Designing a minibinder against Cas5

The target is the CRISPR-associated protein Cas5 from Methanomicrobiales, possibly a single domain of it.

Target sequence: MNLLIISRPGVRIYHELRKSETAWYALRFYDPLETPIGIYISIGSLSAALSLASDLKYFIRKYGIDHFFEVKPGLFCTSAVAKSKYLTRDNASGKWPWKIYVQIDSNATINRYSTLPENGIIVVDGKTQGDYLIPVYCTEEEYVVFQYVF

Starting binder sequence: MELKYKKLIEQGESLVNRTAKVFGEDDVDVKEARQILSQIKEIAEEKDPREGLRVSFRELVYALFRVISADPSQKELMKALQDLFASISEVFNS

The two are predicted to dock like this:
């Protein structure tokens, strides 16, 4: 499974983590991949991914816009969903009732929608150059924040 | 300034202040939210503020979401953020 951390505009979070002995030591067992929108980290389990995100909390908050957990290829969730006792193999297969769409352009401008944007093409791999549109499972509370378009 | 924008600014400022009380003024997203709120107040005094306010209020919600969502125990702040987003949507969806 993977942890995706999206950099703030003008920030290379990979570079910032590399500069920190503490953060880079936390990453010593992983092979972090710098991407056009941030950093992608392959991790053996969800529990380990949650622990790593906690260890990097300061850097994620300071240098990142957001972070998501890829529980299956192309299947992302928020930290709140990832911590849920109901995040099982069956629920992770698309039975979760609330989902937002996170759009990230090449300038690291981020938008969140409760419905698929018109003409949106889903691009989720974190390695591809260009705009991204990532479906992300979320809580009802998170979904309600973004249910309107304006 | 139009009354609808003044009410949104008051609601947004109240939420920023409440968020800062919980997470501290030195929090990166709280600082960003305050900068955006200051920009909103300046834009609101312009001749044609609607588009600038629409963009800036969206950014305010995103900054507040990042800090509030980091602590799931802050249900009251999250509800206030939902209310703010709904109020913004009501003003700008015409």
């Amino acid at each position: 499974m993977n942890l995706l951390i999206i950099s703030r505009p003008g920030v290379r979070i990979y570079h910032e983590l590399r500069k920190s002995e503490t953060a880079w030591y936390a990453l010593r067992f992983y092979d972090p991949l710098e991407t056009p929108i941030g950093i992608y980290i392959s991790i053996g389990s969800l529990s380990a991914a949650l622990s790593l995100a906690s260890d990097l909390k300061y850097f994620i908050r300071k240098y990142g816009i957001d972070h998501f957990f890829e529980v299956k290829p192309g299947l992302f969730c928020t930290s709140a969903v990832a911590k849920s006792k109901y995040l099982t193999r069956d629920n992770a297969s698309g039975k979760w009732p609330w989902k937002i769409y996170v759009q990230i352009d090449s300038n690291a401008t981020i938008n969140r929608y409760s419905t698929l944007p018109e003409n949106g093409i889903i691009v989720v791999d974190g390695k591809t150059q260009g705009d991204y549109l990532i479906p992300v499972y979320c809580t009802e509370e998170e979904y309600v924040v973004f249910q309107y378009v304006f | 300034m139009e009354l609808k924008y003044k009410k949104l600014i008051e609601q947004g400022e109240s939420l920023v202040n409440r968020t800062a009380k919980v997470f501290g003024e030195d929090d990166v997203d709280v600082k960003e939210a305050r900068q955006i709120l200051s920009q909103i107040k300046e834009i609101a005094e312009e001749k044609d503020p609607r588009e600038g306010l629409r963009v800036s209020f969206r950014e305010l919600v995103y900054a507040l979401f990042r800090v509030i969502s980091a602590d799931p125990s802050q249900k009251e702040l999250m509800k206030a953020l939902q209310d703010l987003f709904a109020s913004i949507s009501e003003v700008f969806n015409s």

Every structure and binding effect described here is computed, and none is measured.

Q: What does M78N do, putting a small amide in place of methionine in the binder's fourth helix?

A: It is expected to hurt relative to the starting design, our first reference. Neither version has a reliable placement on the target, so contacts cannot explain the loss.

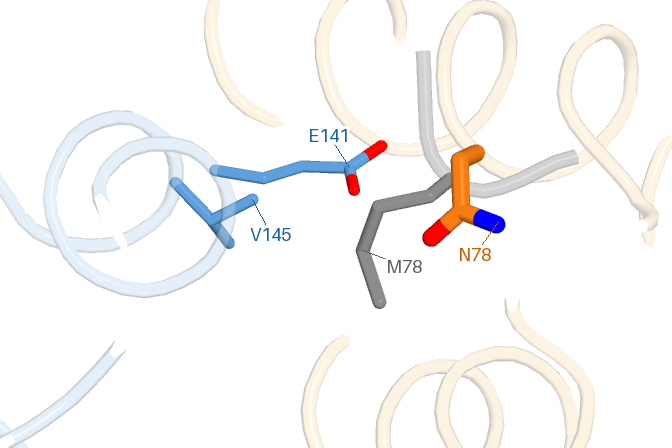
M78N beside target E141 and V145, with the old side chain gray, the new one orange and target residues blue. These views use one predicted model apiece and draw its polar contacts as dashes; only those that persist from model to model count as bonds in the text.

Q: Does V67T, which adds a hydroxyl in the third helix, matter?

A: Predicted binding is about the same. Threonine is close to valine in shape, and how the binder sits remains uncertain. V67 stays.

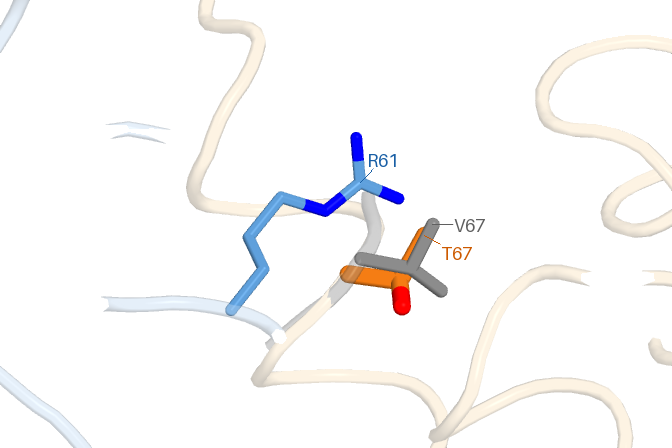
V67T shown with target R61.

Q: What about Q82M, trading a polar side chain in the fourth helix for a nonpolar one?

A: This mutant is predicted to bind more weakly. Methionine lacks glutamine's hydrogen-bonding amide, but without a trustworthy complex the cause is unclear.

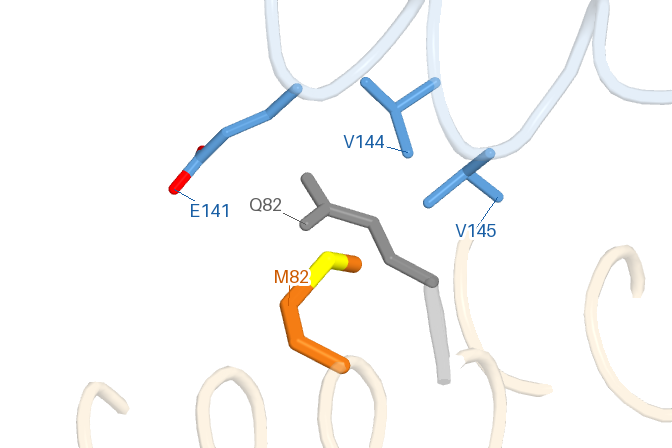
Q82M near target E141, V144 and V145.

Q: And Q82R, a positive charge at the same position?

A: No real change in binding is expected. The position may prefer a polar side chain to methionine, though there is still no settled binding mode to check this against. Q82 stays.

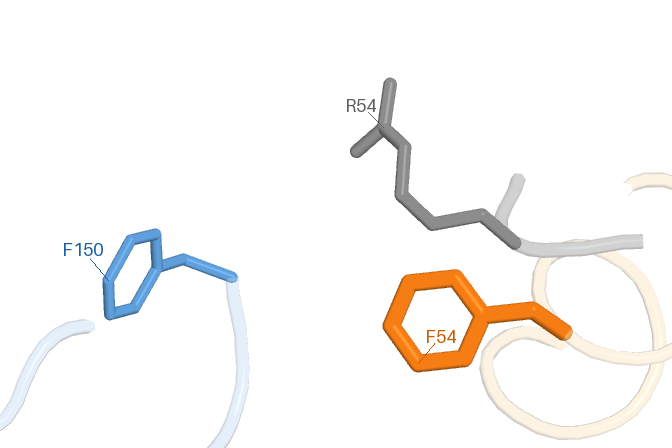
R54F shown with target F150.

Q: How does R54F fare, exchanging a charge in the third helix for an aromatic ring?

A: Weaker binding is predicted. The docking is unreliable with either residue, so no lost contact can be blamed, and R54 stays.

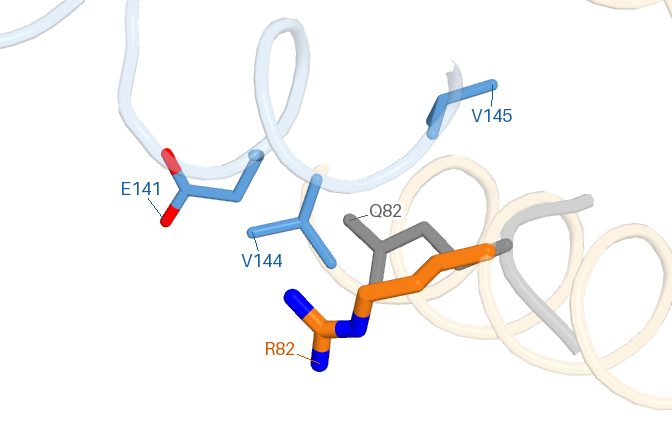
Q82R near target E141, V144 and V145.

Q: What happens with I88V, one carbon shorter in the fourth helix?

A: The replacement is expected to be neutral. The binder still has no dependable position on the target, and the starting design remains the reference.

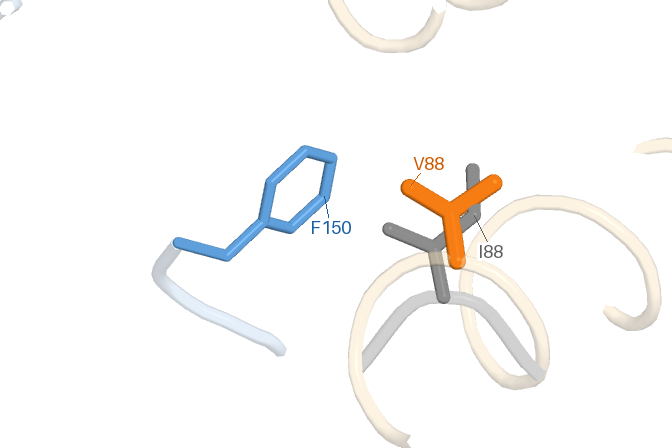
I88V beside target F150.

Q: What does F85S do, swapping a large ring in the fourth helix for a small polar side chain?

A: The mutant is predicted to bind far more tightly. For the first time the binder takes up a well-defined position, with S85 hydrogen bonding to the backbone of target V145. A plausible reading is that phenylalanine is too bulky to let this helix lie against the target's C-terminal stretch. F85S is carried forward in the new reference.

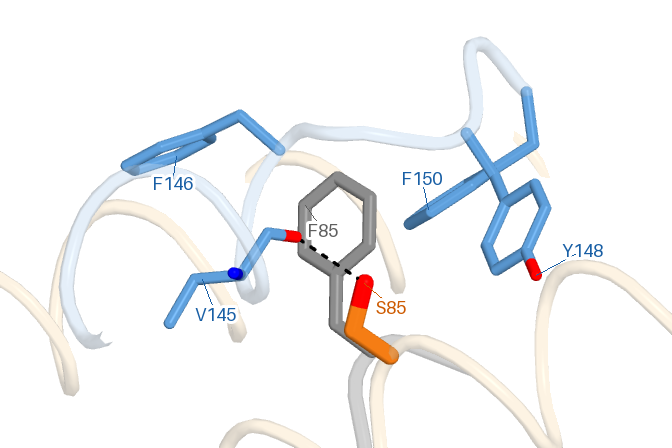
F85S among target V145, F146, Y148 and F150.

Q: Does A70Q, a longer polar side chain in the third helix, change anything?

A: It is expected neither to help nor to hurt. Binder A70 rests against target R61, and glutamine keeps that contact while adding a hydrogen bond to it. Such a bond may only repay the cost of shedding water and fixing a flexible side chain. A70 stays.

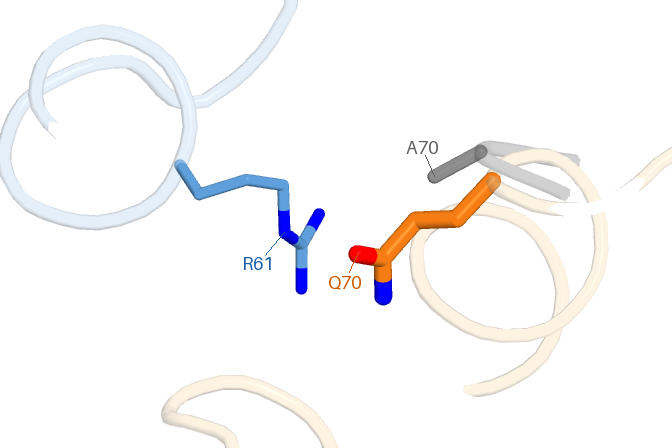
A70Q beside target R61.

Q: What about Q39R, adding a positive charge to the second helix?

A: Predicted binding hardly moves. Neither residue makes a lasting contact with the target, which fits a position outside the interface. The replacement is not kept.

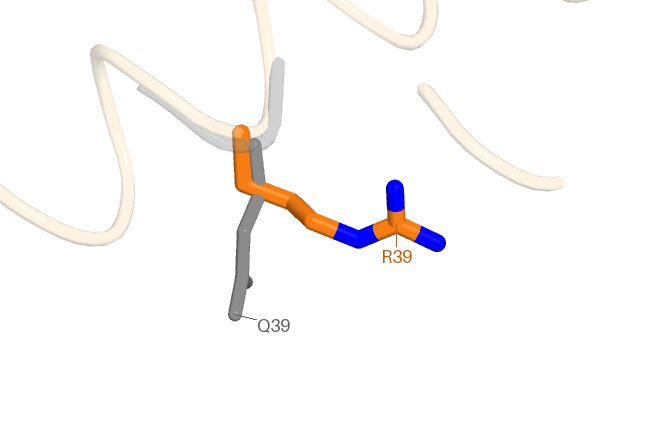
Q39R, with no target residue near enough to draw.

Q: What follows from R66Q, removing a positive charge from the third helix?

A: It is expected to hurt. Binder R66 lies against target I65, close to the like charges of target R8 and R112. Glutamine instead hydrogen bonds to target R112 and the I65 backbone and touches target D66, while binder V67 gains a contact with target R61. Less repulsion and new hydrogen bonds look favorable, so these contacts do not explain the result. R66 stays.

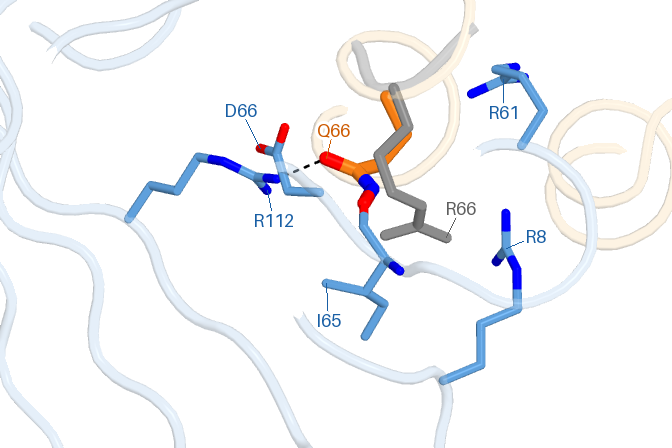
R66Q with target R8, R61, I65, D66 and R112.

Q: How does F65H fare, with a smaller, more polar ring next door?

A: Far weaker binding is predicted. Binder F65 nestles against target R112, E142, V145 and F146, whereas histidine reaches only the last two. The site probably needs a full hydrophobic ring, which can cover both the nonpolar residues and the carbon stems of the charged ones. F65 is retained.

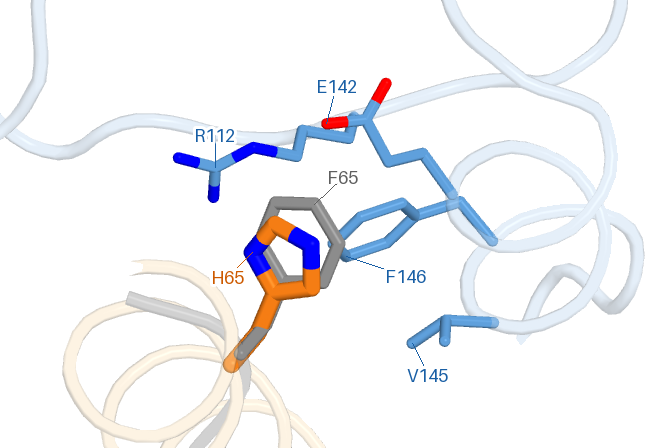
F65H among target R112, E142, V145 and F146.

Q: What does I88A do, cutting this fourth-helix side chain down to a methyl group?

A: The mutant is predicted to bind about as well as the reference. Alanine still touches target F150, as isoleucine does, and binder F92 now meets that ring too, perhaps making up for the lost bulk. I88 stays.

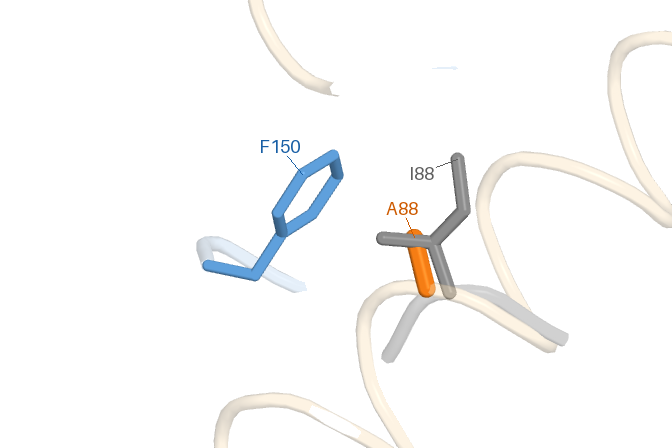
I88A beside target F150.

Q: What about S85I, a branched hydrophobic residue in place of the serine?

A: This is expected to hurt greatly. The hydrogen bond to the backbone of target V145 goes, and the binder no longer docks reliably. Isoleucine and phenylalanine give the same picture, suggesting there is little room here. S85 stays.

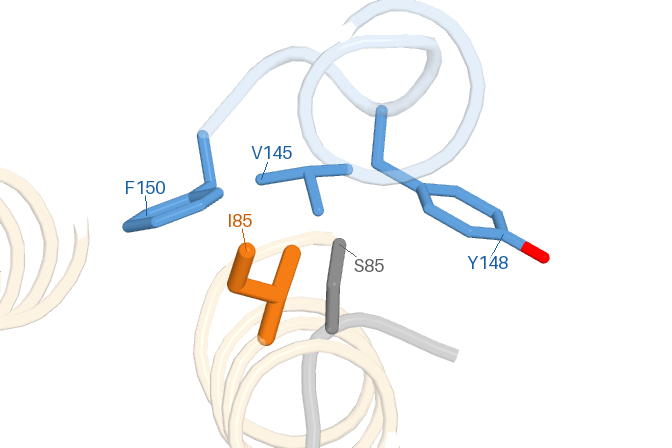
S85I near target V145, Y148 and F150.

Q: What happens with Y62E, an acid for an aromatic ring in the third helix?

A: Tighter binding is predicted. Binder Y62 contacts target N111 and F146 and hydrogen bonds to the backbone of target R112. Glutamate preserves all of that, and also lies against R112 and forms a salt bridge with it. Elsewhere, binder R54 gains a hydrogen bond to the backbone of target F150. The charge pairing is a likely source of the gain, and Y62E joins F85S in the reference.

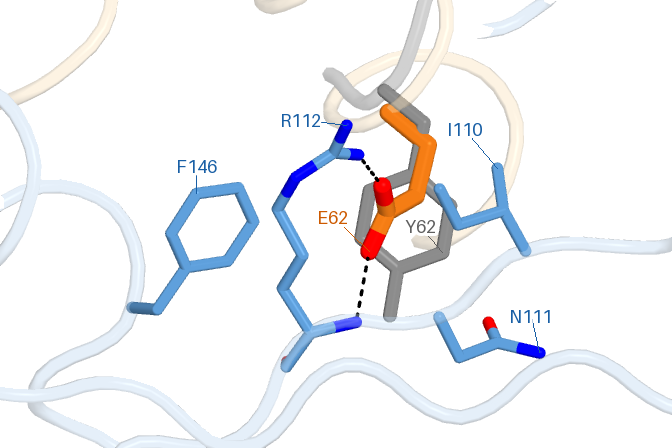
Y62E with target I110, N111, R112 and F146.

Q: How does S85P fare, placing a proline in the fourth helix?

A: Binding is expected to be essentially unchanged. Proline trades serine's hydrogen bond for a nonpolar contact with target V145, and binder A86 picks up target Y148. Since the hydroxyl can go, compactness is probably what separates serine and proline from isoleucine and phenylalanine. The reference keeps S85.

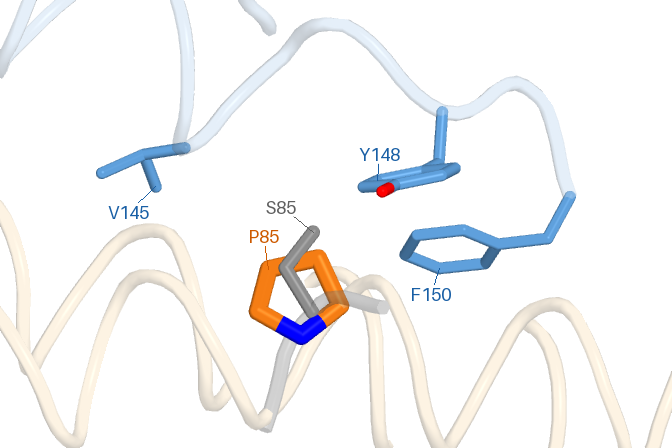
S85P near target V145, Y148 and F150.

Q: Does N93L, a hydrophobic replacement in the binder's C-terminal loop, matter?

A: It makes little predicted difference. Asparagine hydrogen bonds to the backbone of target V149, while leucine leans on target V149 and F150. The two kinds of contact seem to be worth about the same, and N93 stays.

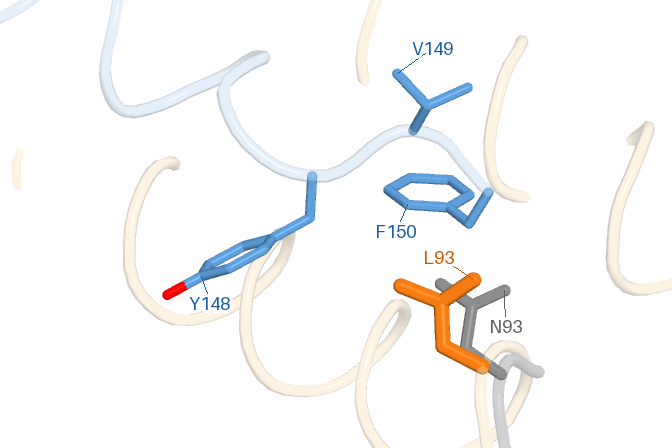
N93L beside target Y148, V149 and F150.

Q: What does E62V do, putting a short nonpolar residue where the glutamate sits?

A: The mutant is predicted to bind more weakly. Valine only grazes target I110, R112 and F146, losing both the salt bridge and the backbone hydrogen bond to R112. Together with tyrosine, this suggests that the position rewards reach combined with negative charge. E62 stays.

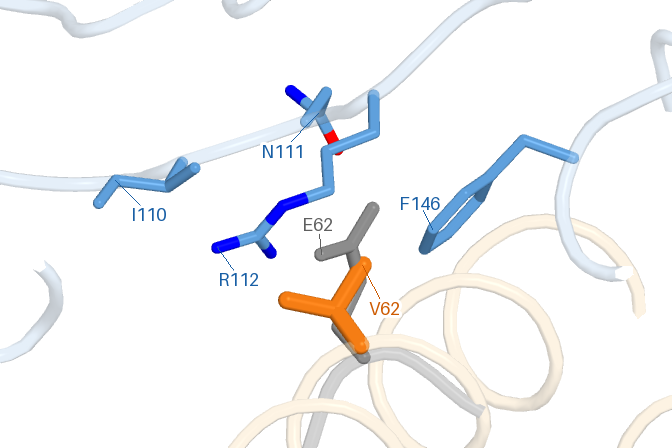
E62V with target I110, N111, R112 and F146.

Q: What about F92Y, adding a hydroxyl to a ring in the fourth helix?

A: No appreciable effect on binding is expected. Binder F92 has no consistent target contact in the reference, and tyrosine merely brushes target F150. It is not kept.

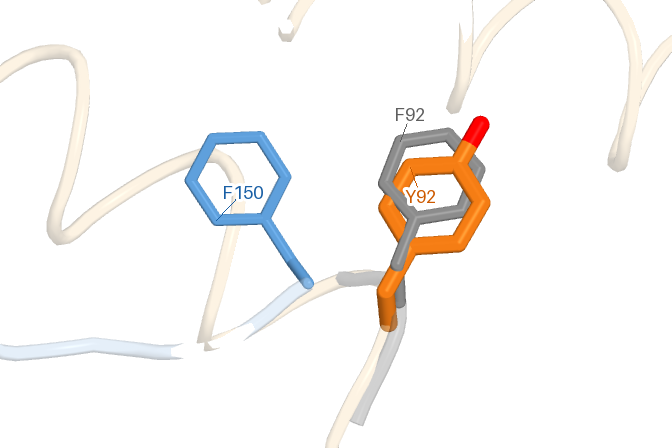
F92Y shown with target F150.

The best design overall is F85S+Y62E, which has a confidently modelled interface and is predicted to bind far more tightly than the start.

Final sequence: MELKYKKLIEQGESLVNRTAKVFGEDDVDVKEARQILSQIKEIAEEKDPREGLRVSFRELVEALFRVISADPSQKELMKALQDLSASISEVFNS

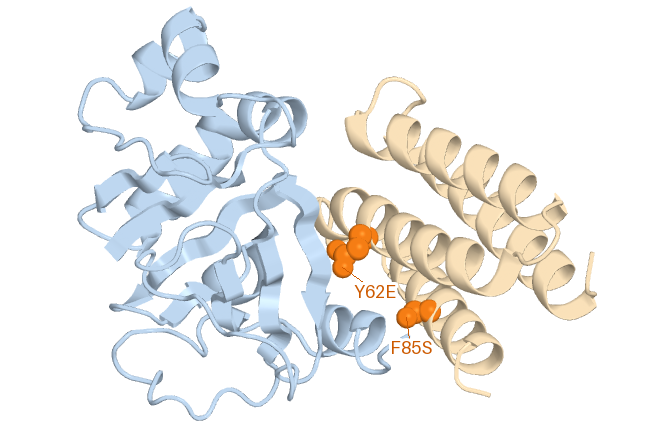
The final complex, with the target pale blue, the binder pale orange and the side chains of F85S+Y62E as orange spheres.

The predictions favor a binder that lays its third and fourth helices against the target's C-terminal residues, E141 to F150, and the strand around R112. Binder position 85 needs a compact residue beside target V145, either serine or proline. Position 65 favors phenylalanine against target V145 and F146, and position 62 does best with glutamate paired to target R112. Arginine is preferred to glutamine at 66, despite the positive charges nearby.

In the final model, binder D27 and D29 also form salt bridges with target R61, D29 with target R8, and binder K75 with target E141, though no mutant tests these. Binder positions 39, 70, 88, 92 and 93 tolerate the replacements tried. The predictions argue most strongly against bulk at 85 and histidine at 65, and also against valine at 62. M78N, Q82M and R54F are disfavored too, although they are assessed only in a binder without a settled placement.